Engineer: The target is 60S ribosomal protein L31 from Sordariomycetes: MSSKAKQPAGKTQRSAIADVVAREYTIHLHKRLHGVTFKKRAPKAIKEIKAFATLSMGTTDVRVDPQLNKKIWEQGVKGVPYRLRIRISRRRNDEEGAKEKLYSYVQAVNVKNPKGLPTVVVEE

The starting minibinder is: DSEIEELMELLLELLLNAKSSEDLEKIIDAFIAQIDDGVDEGVAKRRIRSLAGGKPGAFEAMKKLKNANEKALINVTLEARKRIREREAQ

Predicted structure:
Amino acid sequence: MSSKAKQPAGKTQRSAIADVVAREYTIHLHKRLHGVTFKKRAPKAIKEIKAFATLSMGTTDVRVDPQLNKKIWEQGVKGVPYRLRIRISRRRNDEEGAKEKLYSYVQAVNVKNPKGLPTVVVEE
Amino acid sequence: DSEIEELMELLLELLLNAKSSEDLEKIIDAFIAQIDDGVDEGVAKRRIRSLAGGKPGAFEAMKKLKNANEKALINVTLEARKRIREREAQ
Repeated sequence: MSSKAKQPAGKTQRSAIADVVAREYTIHLHKRLHGVTFKKRAPKAIKEIKAFATLSMGTTDVRVDPQLNKKIWEQGVKGVPYRLRIRISRRRNDEEGAKEKLYSYVQAVNVKNPKGLPTVVVEE
Repeated sequence: DSEIEELMELLLELLLNAKSSEDLEKIIDAFIAQIDDGVDEGVAKRRIRSLAGGKPGAFEAMKKLKNANEKALINVTLEARKRIREREAQ
């Protein structure tokens, strides 16, 4: 269901945008890793995933689920998947000393074929 | 680089034409859909122009900036988000 829903995100909401949201994307890593040597592809893939999350969610604090990290590395440095379905969840950061109120958490979504799947809003 | 900085300033002004935080997020989503999902470039361009107050150039600036310096693109989008949220809070 679309983000047009009017959802209060907490105690006081001054914006129409919910602070807490989750979306699923298919990230096209092949295009993002073009020209990157095999040795550097897995580390670069993680950086690209984090950059994608910051662009899409507007948070500088991006945390990658260990299973996603494992999926990127599972076939060695040259086996990074061409496309990957991911879920990016923007969550409140309640930790003491946090500079930002929100962070993004990125998880792999296990699907047979991520190709052609649209971006969707999901409920957490 | 002064060319990158000029492009960042141009893009920021164009993105601030979005009427709301929701419209800014739609601009960003339309750009991502073109880049990763292969949505037609003309469709993305027109949708972004419409969401940016009818002003042309935001899609092209976003694409050019992404290719030249993706960190700069991200920083502009973060700044645009901040300024529009502040505008809405007033």

Analyst: Every structure and binding outcome here comes from prediction, and none has been measured.

Engineer: The first trial is R81Y, in helix 5 of the binder. How does it fare?

Analyst: Predicted binding is greatly reduced. In the starting design, which remains the reference, Arg81 hydrogen-bonds to the backbone of target Thr54, Leu55 and Ser56 and rests against target Gly58. Arginine suits a helix end like this, where backbone carbonyls are typically exposed. Tyrosine probably cannot reproduce those bonds, and the variant has no reliable placement on the target.

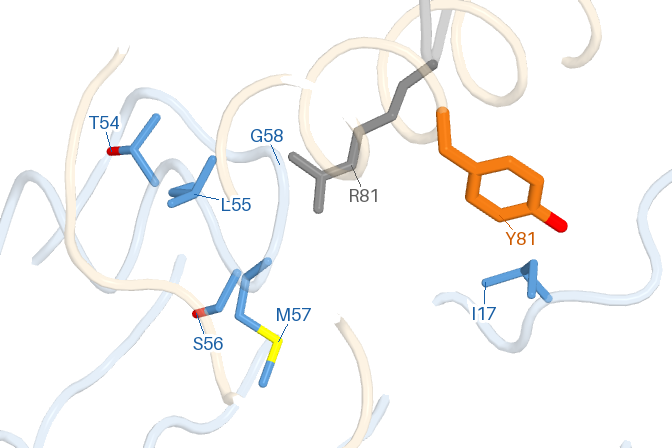
R81Y is overlaid on the reference pose near target Thr54 to Gly58, with the old side chain gray, the new one orange and target residues blue. Here and below, any dashes link polar atoms that lie close in one sampled model; the description keeps to bonds found in a majority of the models.

Engineer: What about N69S+A72R, in a binder loop and helix 5?

Analyst: The pair is inferior by the score. Neither position touches the target consistently, before or after, yet the pose shifts. Binder Glu25 and Asp37 gain salt bridges to target Arg23 and Arg83, respectively, while binder Ile28 and Arg81 lose their contacts with target Leu55. Those losses may outweigh the gains, but neither edit can be blamed individually.

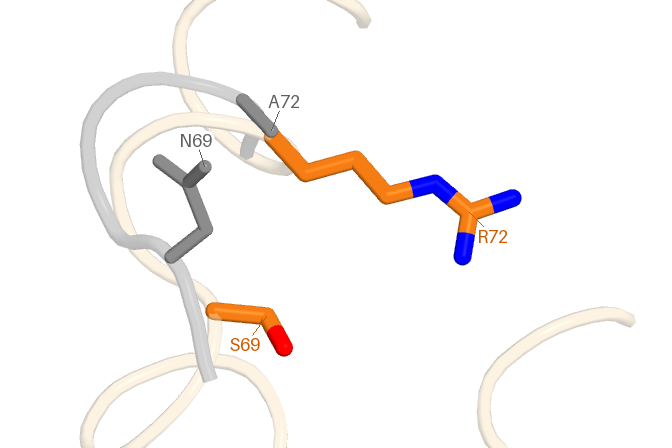
N69S+A72R is shown with no target residue near enough to draw.

Engineer: And E88L, late in helix 5?

Analyst: Predicted binding is essentially unchanged. Neither glutamate nor leucine makes a lasting target contact here, so the added hydrophobic surface seems to go unused. The reference keeps Glu88.

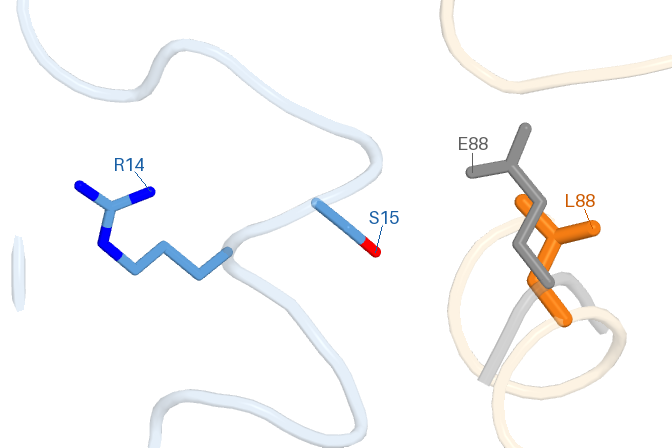
E88L appears with target Arg14 and Ser15.

Engineer: What does R81M do?

Analyst: Computed binding goes down sharply, and no dependable pose emerges. Methionine is long and flexible like arginine, but its side chain cannot donate hydrogen bonds to the target backbone. That suggests length alone is not enough at this position.

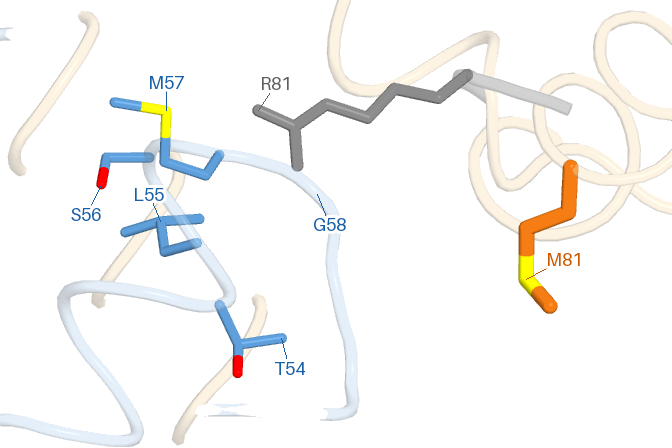
R81M is laid onto the reference pose beside target Thr54 to Gly58.

Engineer: How about Q90T, at the binder's C-terminus?

Analyst: It is about level by the score, so the reference stays. This loop residue has no persistent contact with the target as either glutamine or threonine, which fits the lack of effect.

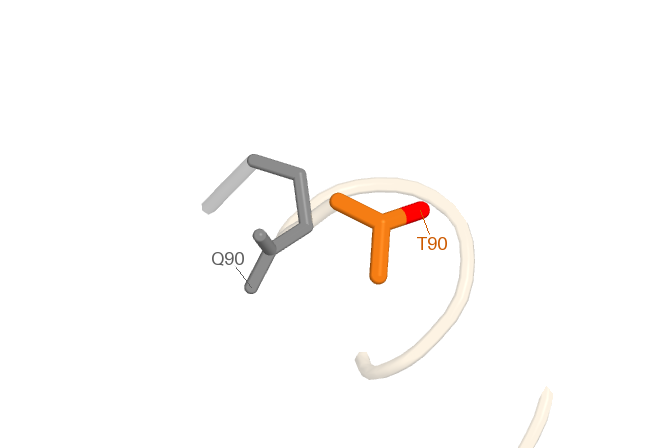
Q90T is shown without target residues, as none lies close enough.

Engineer: What happens with D37I, in the loop after binder helix 2?

Analyst: Predicted binding is improved, and this variant becomes the reference. Asp37 only grazes target Thr26 and Thr119, whereas isoleucine settles against Gly116 and Pro118 in a target loop. The neighbouring binder Asp36 also gains packing against target Ile27 and Phe52. Replacing a charge that has no clear partner plausibly lets this stretch sit more snugly.

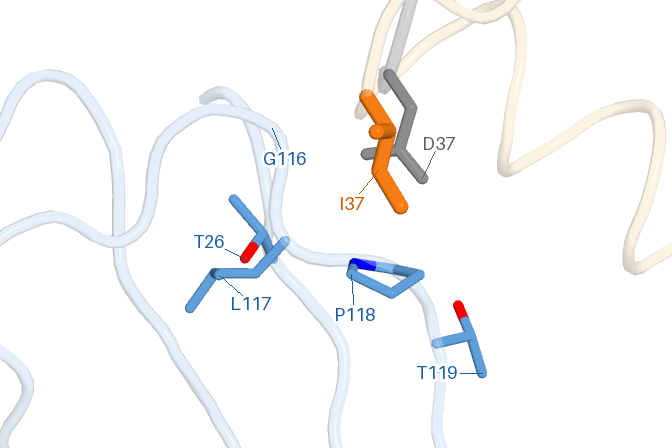
D37I is shown with target Thr26 and Gly116 to Thr119.

Engineer: With Ile37 carried forward, what does I32M do in helix 2?

Analyst: Computed binding goes down. Binder Ile32 lies against target Phe52, Leu55 and Ser56, and methionine keeps the first two but loses Ser56. Binder Leu73 and Ile74 pick up contacts with target Leu55 without making up the difference. The branched, less flexible isoleucine appears to fit this helix face better.

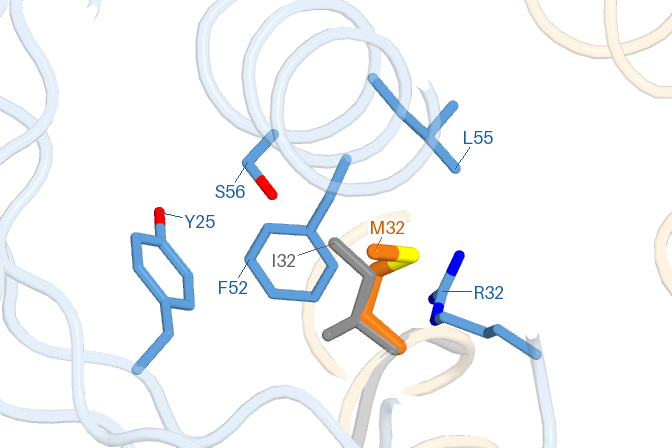
I32M appears among target Tyr25, Arg32, Phe52, Leu55 and Ser56.

Engineer: And D36E, further along that helix?

Analyst: It is inferior by the score. Like aspartate, glutamate contacts target Ile27, His28 and Phe52, hydrogen-bonds to the His28 backbone and forms a salt bridge with target Arg32. Binder Ile32 even gains a contact with target Tyr25. The contacts do not explain the drop, though the longer side chain may be harder to accommodate.

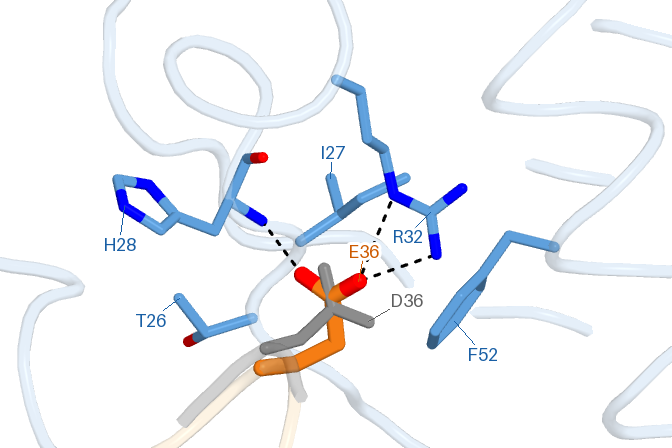
D36E is shown beside target Ile27, His28, Arg32 and Phe52.

Engineer: How does R81P compare with the reference?

Analyst: It is far inferior by the score, and the binder cannot be placed with confidence. Proline cannot supply the hydrogen bonds that Arg81 makes to the backbone of target Leu55 and Ser56, and it may also distort helix 5. Tyrosine, methionine and proline all lack arginine's guanidinium group, the likeliest common cause.

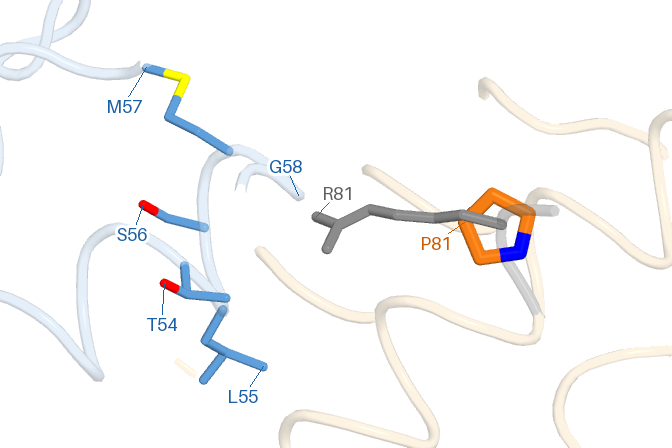
R81P is superimposed on the reference pose near target Thr54 to Gly58.

Engineer: What about K66R, in binder helix 4?

Analyst: Predicted binding is greatly reduced. Both side chains put a positive charge near target Arg32. With arginine, binder Asp36 loses its packing against target Ile27 and His28 and its bond to the His28 backbone, although binder Arg81 gains a bond to the backbone of target Thr54. The bulkier cation may unsettle the region around Asp36.

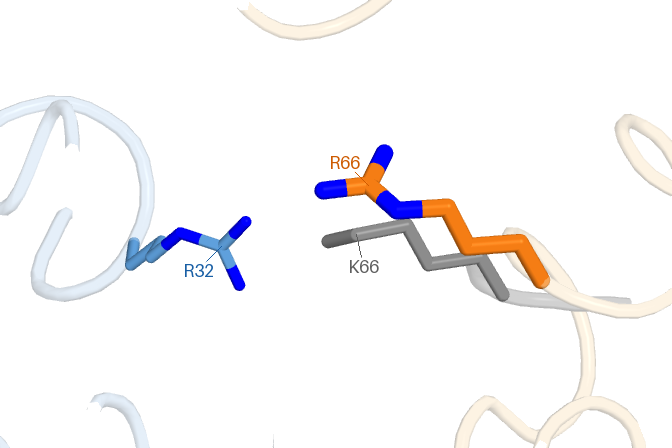
K66R is drawn with target Arg32.

Engineer: What comes of D36L?

Analyst: Computed binding goes down. Leucine touches target Tyr25 and Phe52 and bonds to target His28 through its own backbone, but the salt bridge to target Arg32 is gone. Binder Ile35 and Ile37 also lose contact with target Lys31 and Gly116, respectively. Gains elsewhere, including a bridge from binder Asp29 to target Arg23, do not compensate. Taken with D36E, this suggests that both aspartate's charge and its short reach matter.

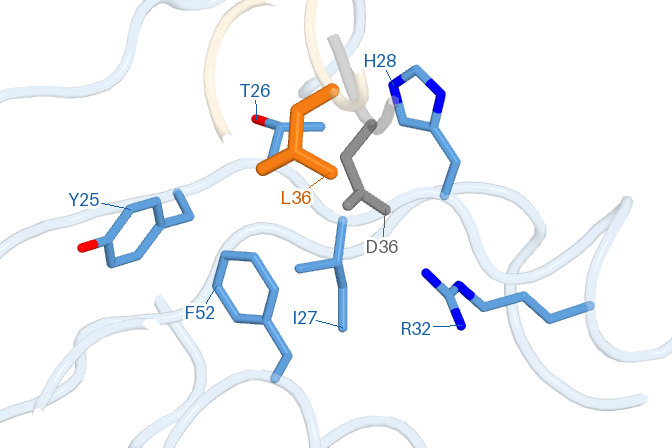
D36L appears with target Tyr25 to His28, Arg32 and Phe52.

Engineer: And T77M, in helix 5?

Analyst: That edit is far inferior by the score. Threonine and methionine both lean on target Leu55, but in the variant binder Asp36 no longer packs against target Ile27, His28 and Phe52. Despite some new contacts, such as binder Ile37 with target Thr119, the larger side chain may prevent helix 2 from seating as well.

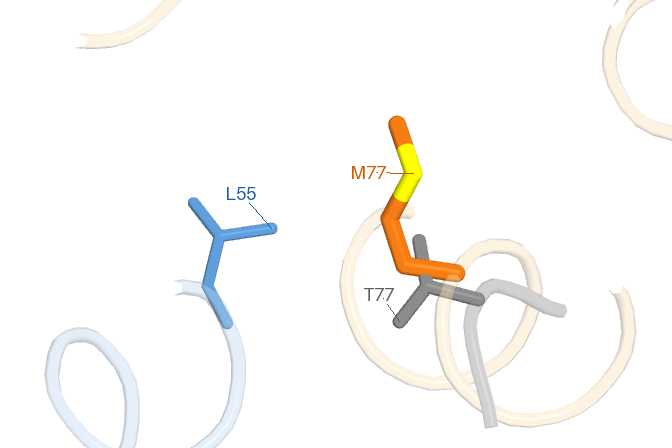
T77M is shown next to target Leu55.

Engineer: How does I28E, in helix 2, turn out?

Analyst: Computed binding goes down steeply, leaving no trustworthy pose. Binder Ile28 makes a hydrophobic contact with target Leu55. Glutamate would bring a charge against that nonpolar side chain, where shedding its water is probably costly.

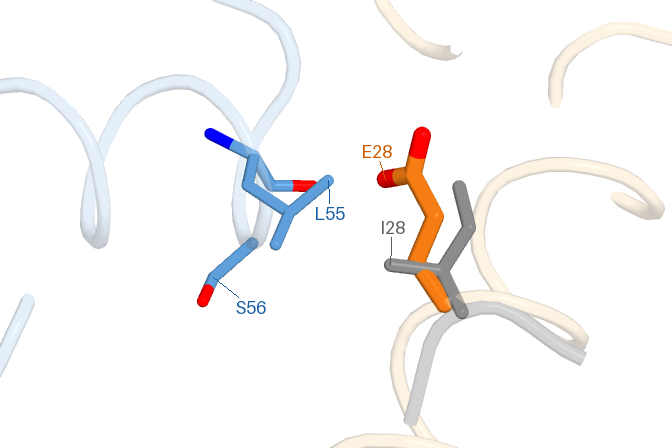
I28E is overlaid on the reference pose beside target Leu55 and Ser56.

Engineer: What does R49D do, in binder helix 3?

Analyst: Predicted binding is improved, so Asp49 joins Ile37 in the reference. Neither arginine nor aspartate holds a target contact, so the contacts offer no explanation. A more negative binder might suit this lysine- and arginine-rich target, but that is only an inference.

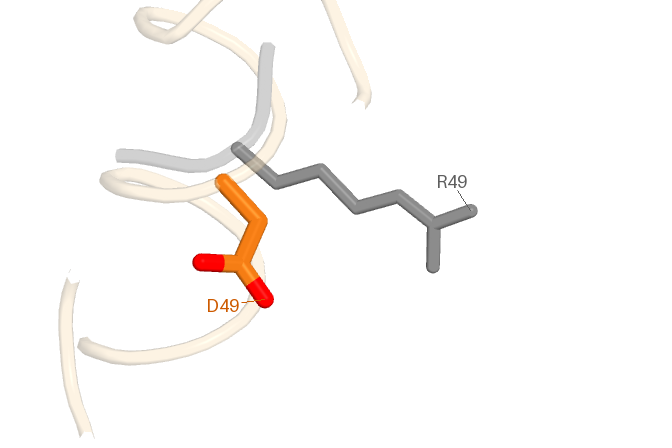
R49D is shown with no target residue within drawing range.

Engineer: What about E13R+L73F, in helices 1 and 5?

Analyst: Predicted binding is reduced. Binder position 13 has no stable target contact either way, while Phe73 reaches target Leu55, which Leu73 does not reliably do. Meanwhile, binder Asp36 loses packing with target Ile27 and His28, and binder Ile37 loses target Gly116. The added bulk or the charge reversal could be responsible, and this trial cannot separate them.

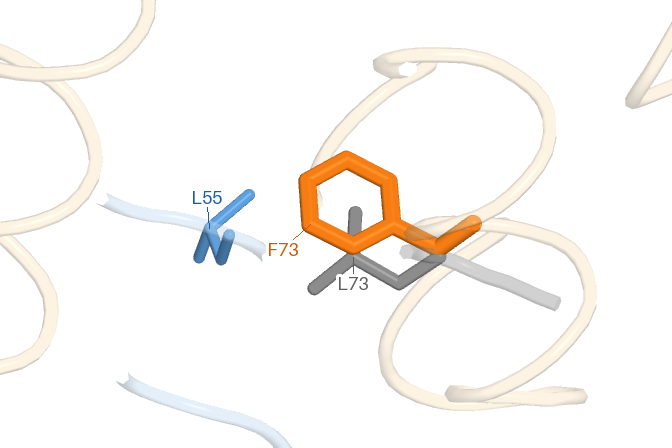
The L73F edit is drawn with target Leu55.

Engineer: And I35E+I37Q, in helix 2 and the following loop?

Analyst: Computed binding goes up, and both edits enter the reference. Glu35 keeps the backbone hydrogen bond that Ile35 makes to target Lys31 and adds a salt bridge to it. Gln37 gives up target Gly116 and Pro118, instead lying against target Thr26 and hydrogen-bonding to its backbone and to target Thr119. Both new side chains find suitable polar partners, so either or both could account for the gain.

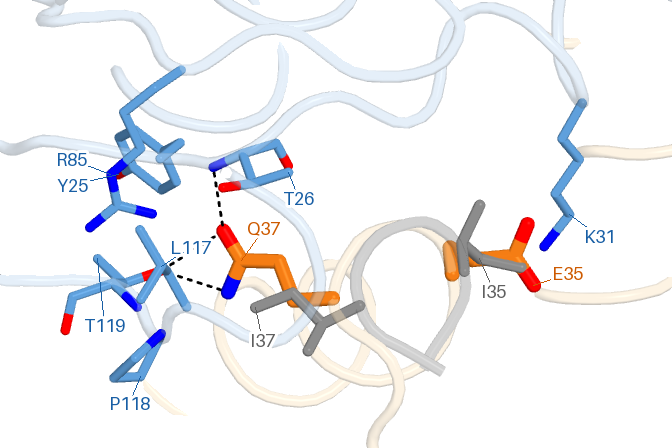
I35E+I37Q appears with target residues including Thr26, Lys31, Pro118 and Thr119.

Engineer: How does E35R+E70F, in helices 2 and 5, compare?

Analyst: It is far inferior by the score. Arg35 loses both links to target Lys31 and sits near the like-charged target Arg32. Phe70 contacts target Ala51 and Leu55 and removes a negative charge near target Glu48, but forfeits Glu70's salt bridge to target Arg32. Binder Asp36 and Gln37 also lose packing on the target strand, while binder Glu25 gains bridges to target Arg23 and Arg90. Removing two acids from beside a basic patch is a plausible cause, though neither edit is tested alone.

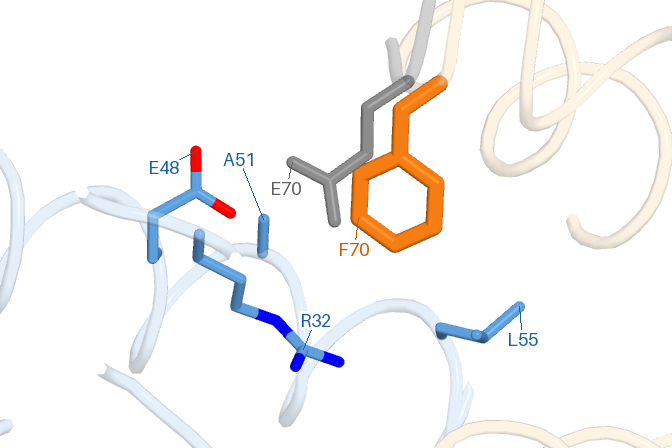
The E70F edit is shown with target Arg32, Glu48, Ala51 and Leu55.

Engineer: Which design is best overall?

Analyst: The reference carrying I35E+D37Q+R49D, which is far superior to the start by the score and has a confidently predicted interface: DSEIEELMELLLELLLNAKSSEDLEKIIDAFIAQEDQGVDEGVAKRRIDSLAGGKPGAFEAMKKLKNANEKALINVTLEARKRIREREAQ

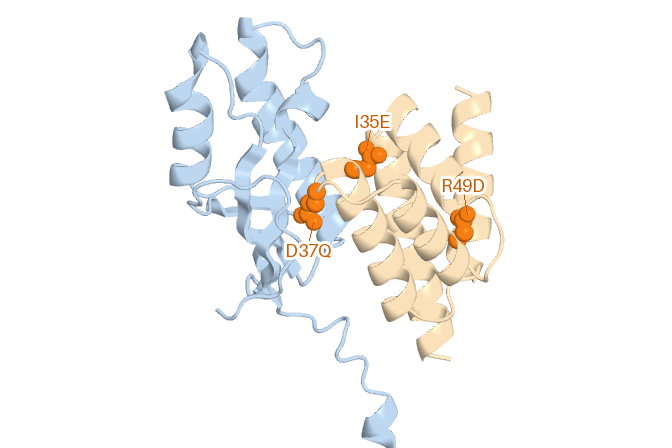
The whole final complex shows the target in pale blue and the binder in pale orange, with side chains that differ from the start as orange spheres.

Engineer: What does this target want from a binder?

Analyst: The predictions favor compact, mostly nonpolar side chains against the target helix bearing Phe52 and Leu55, supplied by binder Ile28, Ile32, Ile74, Thr77 and Leu78. At the end of that target helix, they favor binder Arg81 for its hydrogen bonds to the backbone.

Facing target Lys31 and Arg32, they favor acids: a short aspartate at binder position 36 and glutamates at 35 and 70, although the evidence for those two comes from paired edits. At binder position 37 they favor an uncharged residue that engages the target, either isoleucine or, alongside Glu35, glutamine. Away from the interface, aspartate is preferred to arginine at binder position 49.

In the binder, they argue against replacing Arg81, putting an acid at 28, lengthening the side chain at 32, 36 or 77, or using arginine at 66. New contacts alone are a poor guide, since several variants gain some while loosening those of binder Asp36, and their predicted binding is reduced.